The target is a reverse transcriptase zinc-binding domain-containing protein from Brassica.

Target sequence: MCLLCNSTSESRDHLYFDCPFSWGIWSVLASRCDLNPERDWSRVMNQLLGLNHGSPKGHLTILCWQACLYWVWSERNARLHRDVFRSSDALICRIDRQIRDKILSFRETNPTVSSVMMLQWLP

Starting nanobody, numbered sequentially: QVQLQESGGGLVQAGGSLRLSCAASGRTISIFEIGWFRQAPGKEREFVAAVMWFFGGTYNADSVKGRFTISRDNAKNTVSLQMNSLKPEDTAVYYCAANLGIGRDESEYQYWGQGTQVTVSS

Computed backbone of the complex, before any changes:
Amino acid sequence: MCLLCNSTSESRDHLYFDCPFSWGIWSVLASRCDLNPERDWSRVMNQLLGLNHGSPKGHLTILCWQACLYWVWSERNARLHRDVFRSSDALICRIDRQIRDKILSFRETNPTVSSVMMLQWLP
Amino acid sequence: QVQLQESGGGLVQAGGSLRLSCAASGRTISIFEIGWFRQAPGKEREFVAAVMWFFGGTYNADSVKGRFTISRDNAKNTVSLQMNSLKPEDTAVYYCAANLGIGRDESEYQYWGQGTQVTVSS
């Protein structure tokens, strides 16, 4: 049973793509990167491999993908082991703060990339 | 697309420390989670720890929690596994591996290093 949606057996594909909880998070993050979100590993893999990895938008997209993976897994484990629950909106807020912090960490070494990433990320 | 090379293995006494390094290269390395697995003689390969290359989130297996620390060095394009309070049960070949998703089963990792031997003597 998927701990995030309680309606289907857990699998890797379900946890990240078919589950409405996780899909809601990824679709929000992807839209802020101007990426049409995909719902399977192969298609997301191809999207990520096709990015301009040196560009600010490429960096931002990779960061958002990895943040999504991390916090979906973290929430699944929190529910499994600690009986602690966070909403998808709470996770999105947490991810948003971490994305902004990460972008700012580039200011000293890559100020142009940092500025462009922040412009893309903020409304 | 990704090339992985382990180093830092060796012989160490119980209670000691050892630091493994994984040199990672490739145009697309930033999209991967990099992890460590280990395989003792006659046993299945098991997950040890992982770090997401770009995001920086980390995970440790329960068996090594508090003793092993995974970290990434941006300047050197390396992932390190600091192993403290080593026990004979930690004796294994340690492998660096890369996974585009997040998972703890070896079947989910696409790229593998050649392995480095760690031997912990009593």
């Amino acid at each position: 049973m998927c701990l995030l949606c309680n309606s289907t057996s857990e699998s890797r594909d379900h946890l990240y793509f078919d589950c409405p909880f996780s899909w809601g998070i990824w679709s929000v993050l992807a839209s802020r990167c101007d990426l049409n979100p995909e719902r399977d590993w192969s298609r997301v893999m191809n999207q990520l491999l096709g990015l301009n990895h040196g560009s600010p938008k490429g960096h931002l997209t990779i960061l958002c993908w990895q943040a999504c993976l991390y916090w979906v897994w973290s929430e699944r484990n929190a529910r499994l082991h600690r009986d602690v629950f966070r909403s998808s909106d709470a996770l999105i807020c947490r991810i948003d703060r971490q994305i902004r912090d990460k972008i700012l960490s580039f200011r000293e070494t890559n100020p142009t990339v940092s500025s462009v990433m922040m412009l893309q990320w903020l409304p | 697309q990704v090339q992985l090379q382990e180093s830092g293995g060796g012989l160490v006494q119980a209670g000691g420390s050892l630091r493994l390094s994984c040199a990672a290269s490739g145009r697309t390395i930033s999209i991967f989670e990099i992890g460590w697995f280990r395989q003792a003689p006659g046993k299945e390969r098991e997950f040890v720890a992982a770090v997401m290359w770009f995001f920086g989130g980390t995970y440790n297996a329960d068996s090594v929690k508090g003793r092993f620390t995974i970290s990434r060095d941006n300047a050197k394009n390396t992932v390190s596994l600091q192993m403290n309070s080593l026990k004979p049960e930690d004796t294994a070949v340690y492998y660096c591996a890369a996974n585009l998703g997040i998972g703890r089963d070896e079947s989910e990792y696409q790229y593998w290093g050649q392995g480095t031997q760690v031997t912990v003597s009593s």

Every structure here, and every gain, loss or lack of change, is a computed estimate rather than a measurement.

The first mutant combines p.Ser30Ile in CDR1 with p.Ile102Pro and p.Ser107Glu in CDR3. Ser30 makes a backbone hydrogen bond to target Gln66, Ile102 rests on target Leu69 and Trp73, and Ser107 has no stable contact. The mutant ranks higher and becomes the working design. In a shifted pose, Ile30 lies against target Met45 and Leu49, Pro102 keeps its predecessor's partners, and Glu107 stays free. Added hydrophobic contact and a stiffer CDR3 may both contribute.

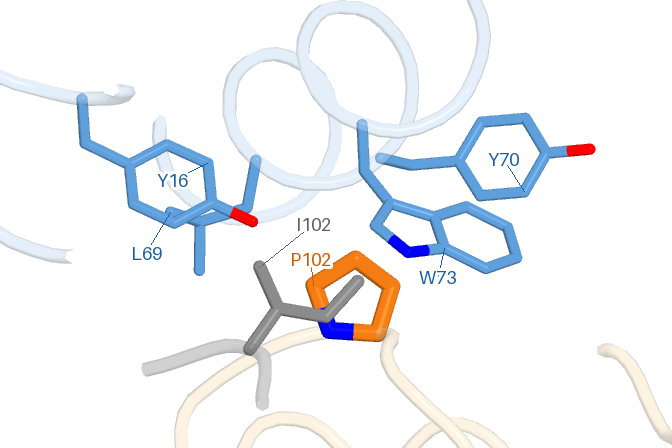
The p.Ile102Pro swap near target Leu69 and Trp73, with the old side chain gray, the new one orange and target residues blue. Here and below, any dashes link polar atoms that lie close in one sampled model; the discussion ignores those that don't recur across predictions.

Next come p.Ile29Val, p.Phe55Ser and p.Pro102Tyr. Ile29 touches target Leu49, His53 and Ile62, and Pro102 touches Leu69 and Trp73. Phe55, in CDR2, contacts target Leu63, Gln98 and Ile99, with a backbone hydrogen bond to Lys102. The combination is predicted to be very harmful. No reliable pose emerges, so removing the Phe55 ring is only one possible cause.

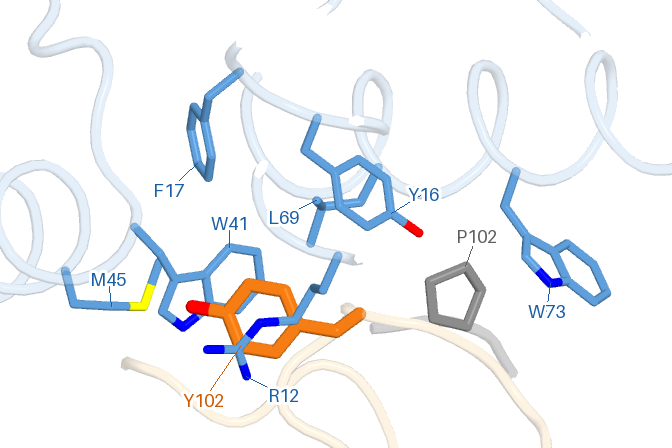
The p.Pro102Tyr swap, overlaid on the earlier pose, near target Leu69 and Trp73.

The swaps p.Phe32Ile and p.Phe55Asp replace two rings, one against target Gln66, Leu69 and Tyr70, the other against Leu63, Gln98 and Ile99. This mutant is a far poorer predicted binder and cannot be placed with confidence. Burying aspartate beside leucine and isoleucine is probably costly, even with target Lys102 nearby.

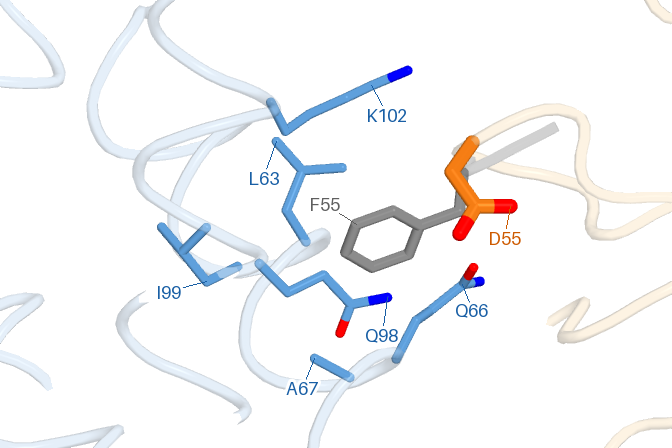
The p.Phe55Asp swap, overlaid on the earlier pose, near target Leu63, Gln98 and Lys102.

Another mutant carries p.Phe32Ser, p.Phe54Tyr and p.Gly103Ser. Phe32 sits on target Gln66, Leu69 and Tyr70, Phe54 touches Ile62 and Gln66 and bonds to the latter through the backbone, and Gly103 grazes Trp73. It ranks much lower, without a dependable pose. Serine cannot cover the surface that Phe32 does, which may be part of the reason.

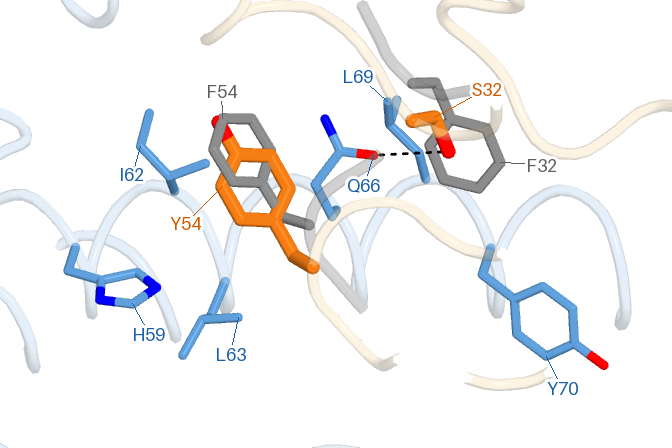
The p.Phe54Tyr and p.Phe32Ser swaps near target Ile62, Gln66 and Tyr70.

With p.Arg27Lys and p.Phe54Asn, the changes fall on a CDR1 contact with target Leu49 and the CDR2 ring against Ile62 and Gln66. The pair is predicted to be beneficial, and both enter the working design. Lys27 keeps the Leu49 contact. Asn54 touches target Leu63, hydrogen-bonds to Gln66 and makes a backbone bond to Lys102, while the binder's Met52 reaches target Tyr70. A small amide plausibly complements the glutamine, though the two swaps are not separated.

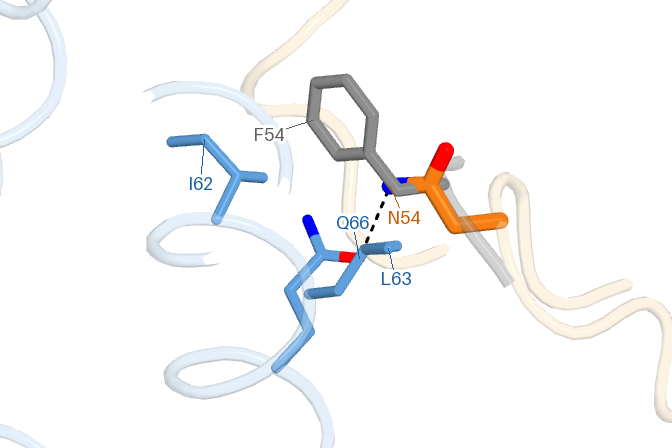
The p.Phe54Asn swap beside target Ile62, Leu63 and Gln66.

The swaps p.Asn54Phe, p.Leu100Phe and p.Pro102Ile follow. Asn54 bonds to target Gln66 and Lys102, Leu100 brushes Trp41, Met45 and Leu69, and Pro102 rests on Leu69 and Trp73. The result is a much poorer predicted binder with no credible pose. Phe54 and Ile102 both fit the starting complex, so Phe100 or the combination may be responsible.

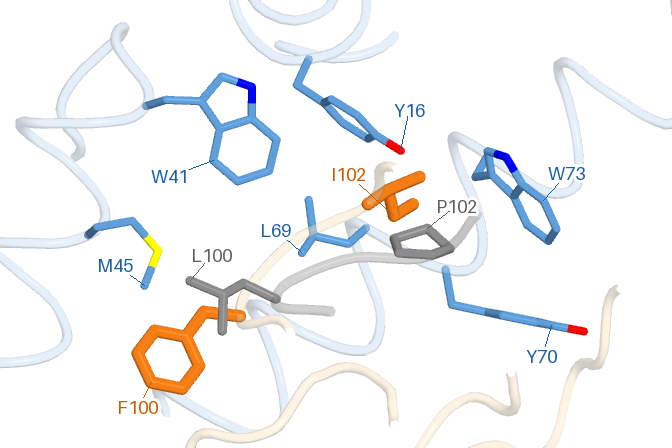
The p.Pro102Ile and p.Leu100Phe swaps near target Trp41, Met45 and Trp73.

In the mutant with p.Ile29Leu and p.Phe55Val, the outgoing isoleucine touches target His53 and Ile62, and the ring touches Leu63, Gln66, Ala67, Gln98 and Lys102. It is predicted to be strongly deleterious. Leu29 finds target His59 and a backbone bond to Gln66, but Val55 touches only Tyr70, and the binder's Asn54 loses target Leu63 and Lys102. Valine seems too short to hold CDR2 in place.

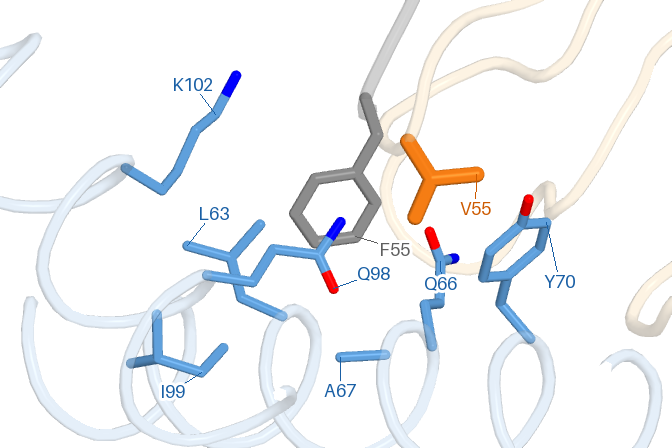
The p.Phe55Val swap among target Leu63, Tyr70 and Gln98.

Pairing p.Phe55Asn with p.Gly103Ser alters that same ring and the glycine at the edge of target Trp73. The mutant ranks far lower. Ser103 settles against Trp73, but Asn55 only skims target Gln98, and its neighbor Asn54 leaves target Leu63. The lost packing in CDR2 likely outweighs the gain in CDR3.

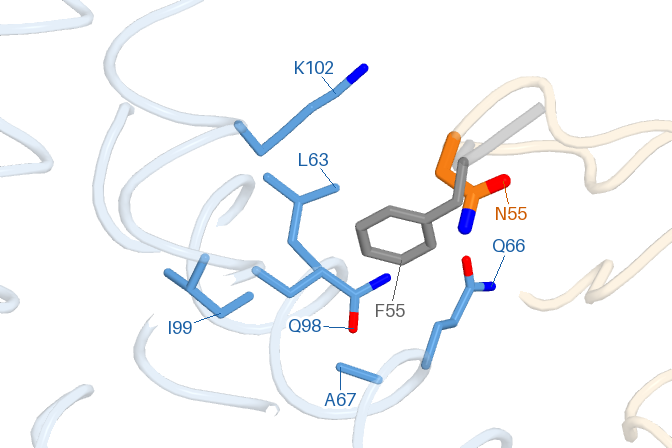
The p.Phe55Asn swap near target Leu63, Gln98 and Lys102.

Two conservative swaps, p.Lys27Arg and p.Leu100Ile, change the contact with target Leu49 and the light touch on Trp41, Met45 and Leu69. Together they are predicted to be harmful. Arg27 still meets Leu49, Ile100 packs against Trp41, and the binder's Ile30 regains target Met45. These contacts do not explain the decline.

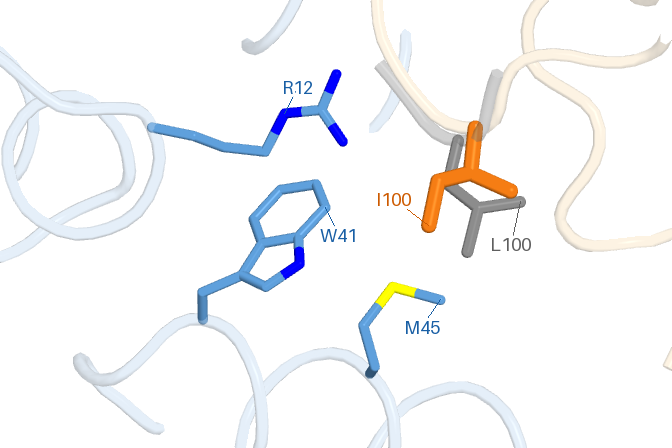
The p.Leu100Ile swap near target Arg12, Trp41 and Met45.

The swaps p.Ile30Ser and p.Asn54Phe restore starting residues where isoleucine touches target Leu49 and asparagine bonds to Gln66 and Lys102. This mutant ranks much lower. The pose shifts, with Phe54 against target His59, Ile62, Leu63 and Phe106, and Ser30 making a backbone bond to Gln66. The binder's Lys27 and Ile29 lose their partners, suggesting that broad packing at position 54 does not compensate for a displaced CDR1.

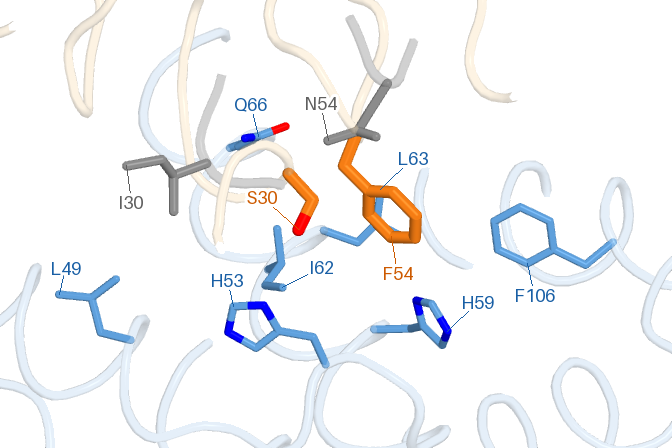
The p.Asn54Phe and p.Ile30Ser swaps near target Leu49, Ile62 and Gln66.

Within CDR1, p.Ile30Ser and p.Ile31Leu replace the side chain on target Leu49 and a residue with a backbone bond to Gln66. The pair is predicted to be very harmful. The pose moves again: Ser30 takes over the Gln66 bond, Leu31 meets target Leu48, Leu49 and Ile62, and the binder's Lys27 and Ile29 lose the same contacts. Both shifted mutants share Ser30, so Ile30 probably sets how the loop sits.

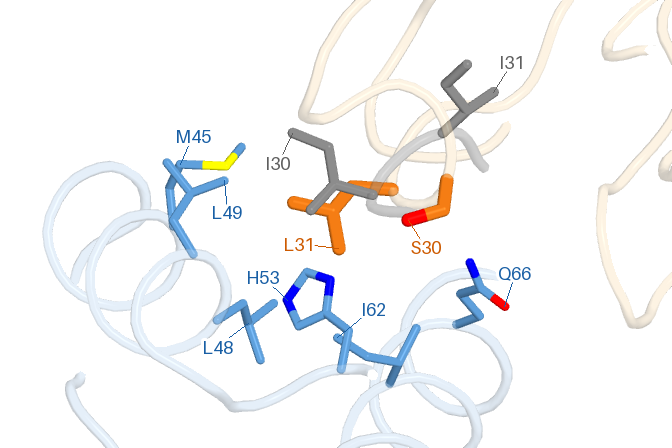
The p.Ile31Leu and p.Ile30Ser swaps near target Leu48, Leu49 and Ile62.

Leucine enters twice with p.Asn54Leu and p.Pro102Leu, replacing the amide bonded to target Gln66 and the proline on Leu69 and Trp73. The mutant is a far poorer predicted binder, and its placement is uncertain. Leucine offers neither a side-chain hydrogen bond nor proline's rigidity, and either loss could matter.

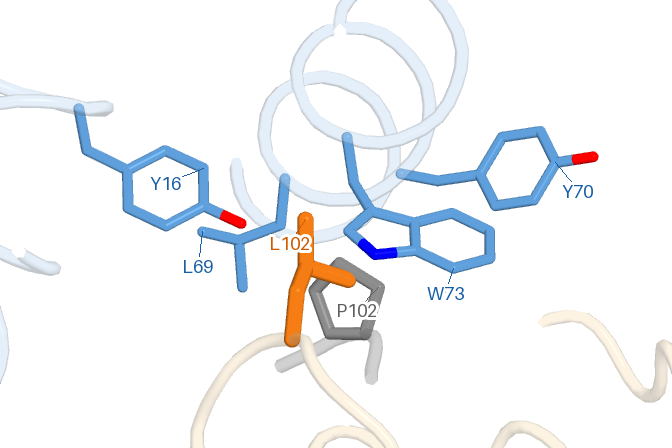
The p.Pro102Leu swap near target Leu69, Tyr70 and Trp73.

The swaps p.Phe32Val and p.Phe55Ile put branched side chains in place of the rings on target Tyr70 and Leu63, both of which also touch Gln66. They are predicted to be highly deleterious, and no trustworthy pose results. Hydrophobicity alone appears insufficient for at least one of these sites.

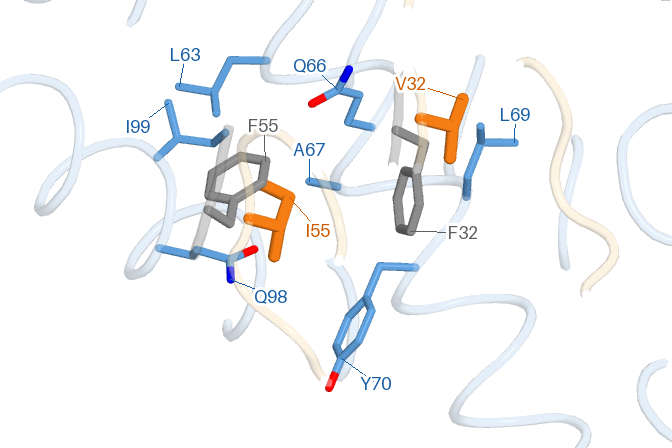
The p.Phe55Ile and p.Phe32Val swaps near target Leu63, Gln66 and Tyr70.

With p.Phe32Met and p.Phe55Tyr, the same two rings flanking target Gln66 give way to residues closer in size. This mutant ranks far lower and lacks a reliable pose. The tyrosine hydroxyl may not fit, or methionine may be a poor stand-in for a flat ring.

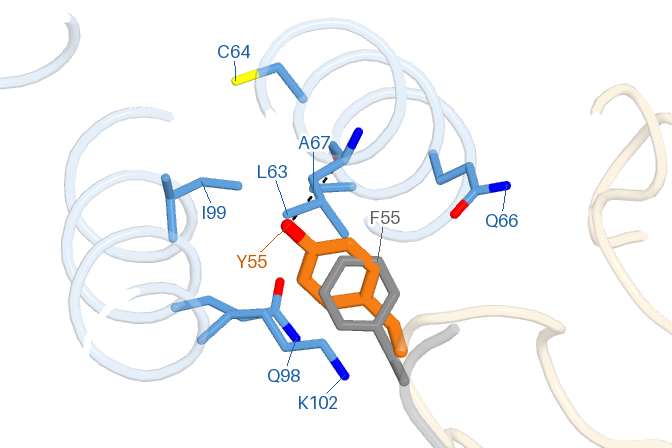
The p.Phe55Tyr swap near target Leu63, Ala67 and Gln98.

Next, p.Ile29Leu is joined by p.Gly101Pro. Ile29 touches target His53 and Ile62, while Gly101 makes only glancing contact with Trp41 and Leu69. The mutant is a better predicted binder and becomes the working design. Pro101 packs against target Arg12, Tyr16 and Trp41, and Leu29 meets His53 and His59 with a backbone bond to Gln66. The binder's Lys27 and Ile30 gain hydrogen bonds to the backbone of target Leu49 and to Gln66, respectively. Proline may both fill space and stiffen CDR3. Leu29's presence here also points to Val55 as the likely problem in their earlier pairing.

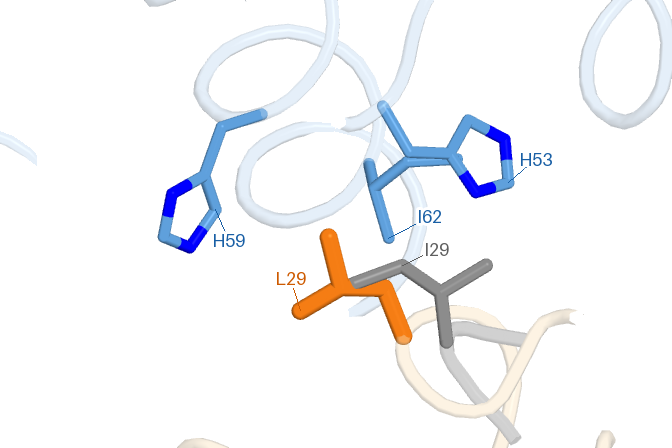
The p.Ile29Leu swap beside target His53, His59 and Ile62.

Three polar residues arrive with p.Leu29Gln, p.Phe32His and p.Asn54Asp. Leu29 rests on target His53 and His59, Phe32 on Gln66 and Tyr70, and Asn54 on Leu63, with bonds to Gln66 and Lys102. The set is predicted to be very harmful. In a shifted pose, Gln29 bonds to target His53, His32 to Trp65 and Gln66, and Asp54 to Gln66 and Lys102. The binder's Lys27, Ile30 and Ile31 lose their hydrogen bonds, so the new ones seem to come at the cost of CDR1's fit.

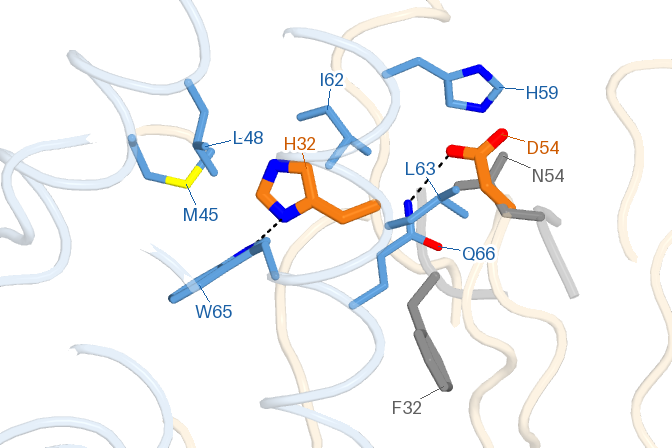
The p.Asn54Asp and p.Phe32His swaps near target Trp65 and Gln66.

The swaps p.Ile30Thr and p.Asn54Gly shrink the side chains on target Leu49 and Leu63, at positions that both bond to Gln66. The mutant ranks much lower and has no convincing pose. Reduced packing and the missing amide are both plausible causes.

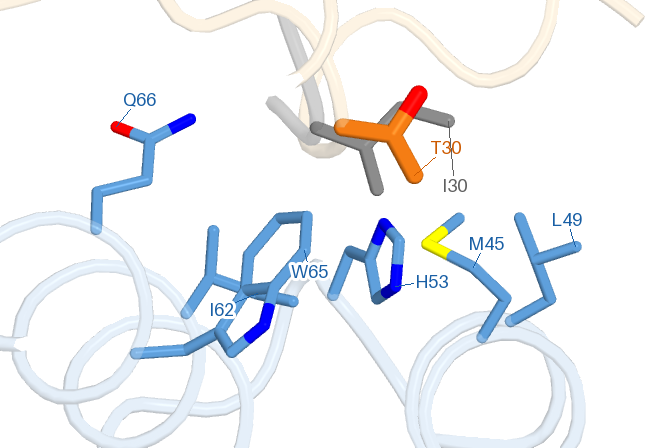
The p.Ile30Thr swap, overlaid on the earlier pose, near target Met45, Leu49 and Gln66.

The best design carries p.Arg27Lys, p.Ile29Leu, p.Ser30Ile, p.Phe54Asn, p.Gly101Pro, p.Ile102Pro and p.Ser107Glu. It ranks far above the start, and its interface is predicted with confidence.

Final sequence: QVQLQESGGGLVQAGGSLRLSCAASGKTLIIFEIGWFRQAPGKEREFVAAVMWNFGGTYNADSVKGRFTISRDNAKNTVSLQMNSLKPEDTAVYYCAANLPPGRDEEEYQYWGQGTQVTVSS

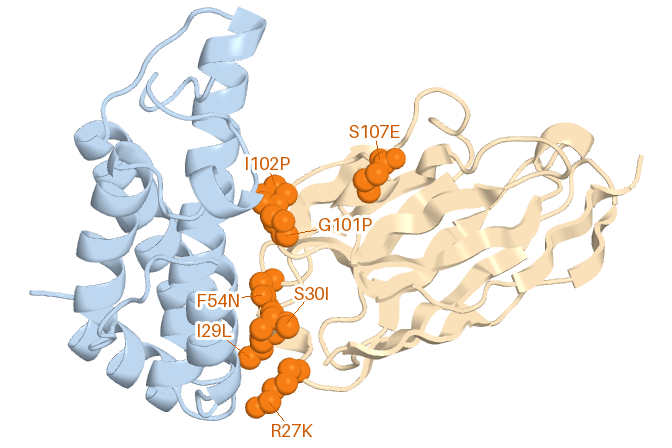
The whole final complex, with the target pale blue, the binder pale orange and side chains that differ from the start as orange spheres.

The predictions favor a binder that surrounds target Gln66, in one of the helices, with hydrogen bonds and packs hydrophobic side chains around them. Binder residues 29 to 31 supply backbone bonds, and the small neutral amide of Asn54 adds another bond. CDR1 does best with Leu29 against target His53 and His59, and with Ile30 and Lys27 at target Leu49. Phenylalanine is favored at binder position 32, against target Gln66 and Tyr70, and at 55, against Leu63, Gln98 and Lys102. In CDR3, Leu100 covers target Trp41 and Met45, while compact, rigid prolines at 101 and 102 meet Arg12, Tyr16, Trp41, Leu69 and Trp73.

The predictions disfavor replacing either phenylalanine, placing a small polar residue at binder position 30, exchanging Asn54, or putting a larger side chain in place of Pro102. Every mutant changes several residues at once, so these preferences are inferred from recurring patterns. They suggest that extra contacts are worth little when they pull CDR1 or CDR2 out of position.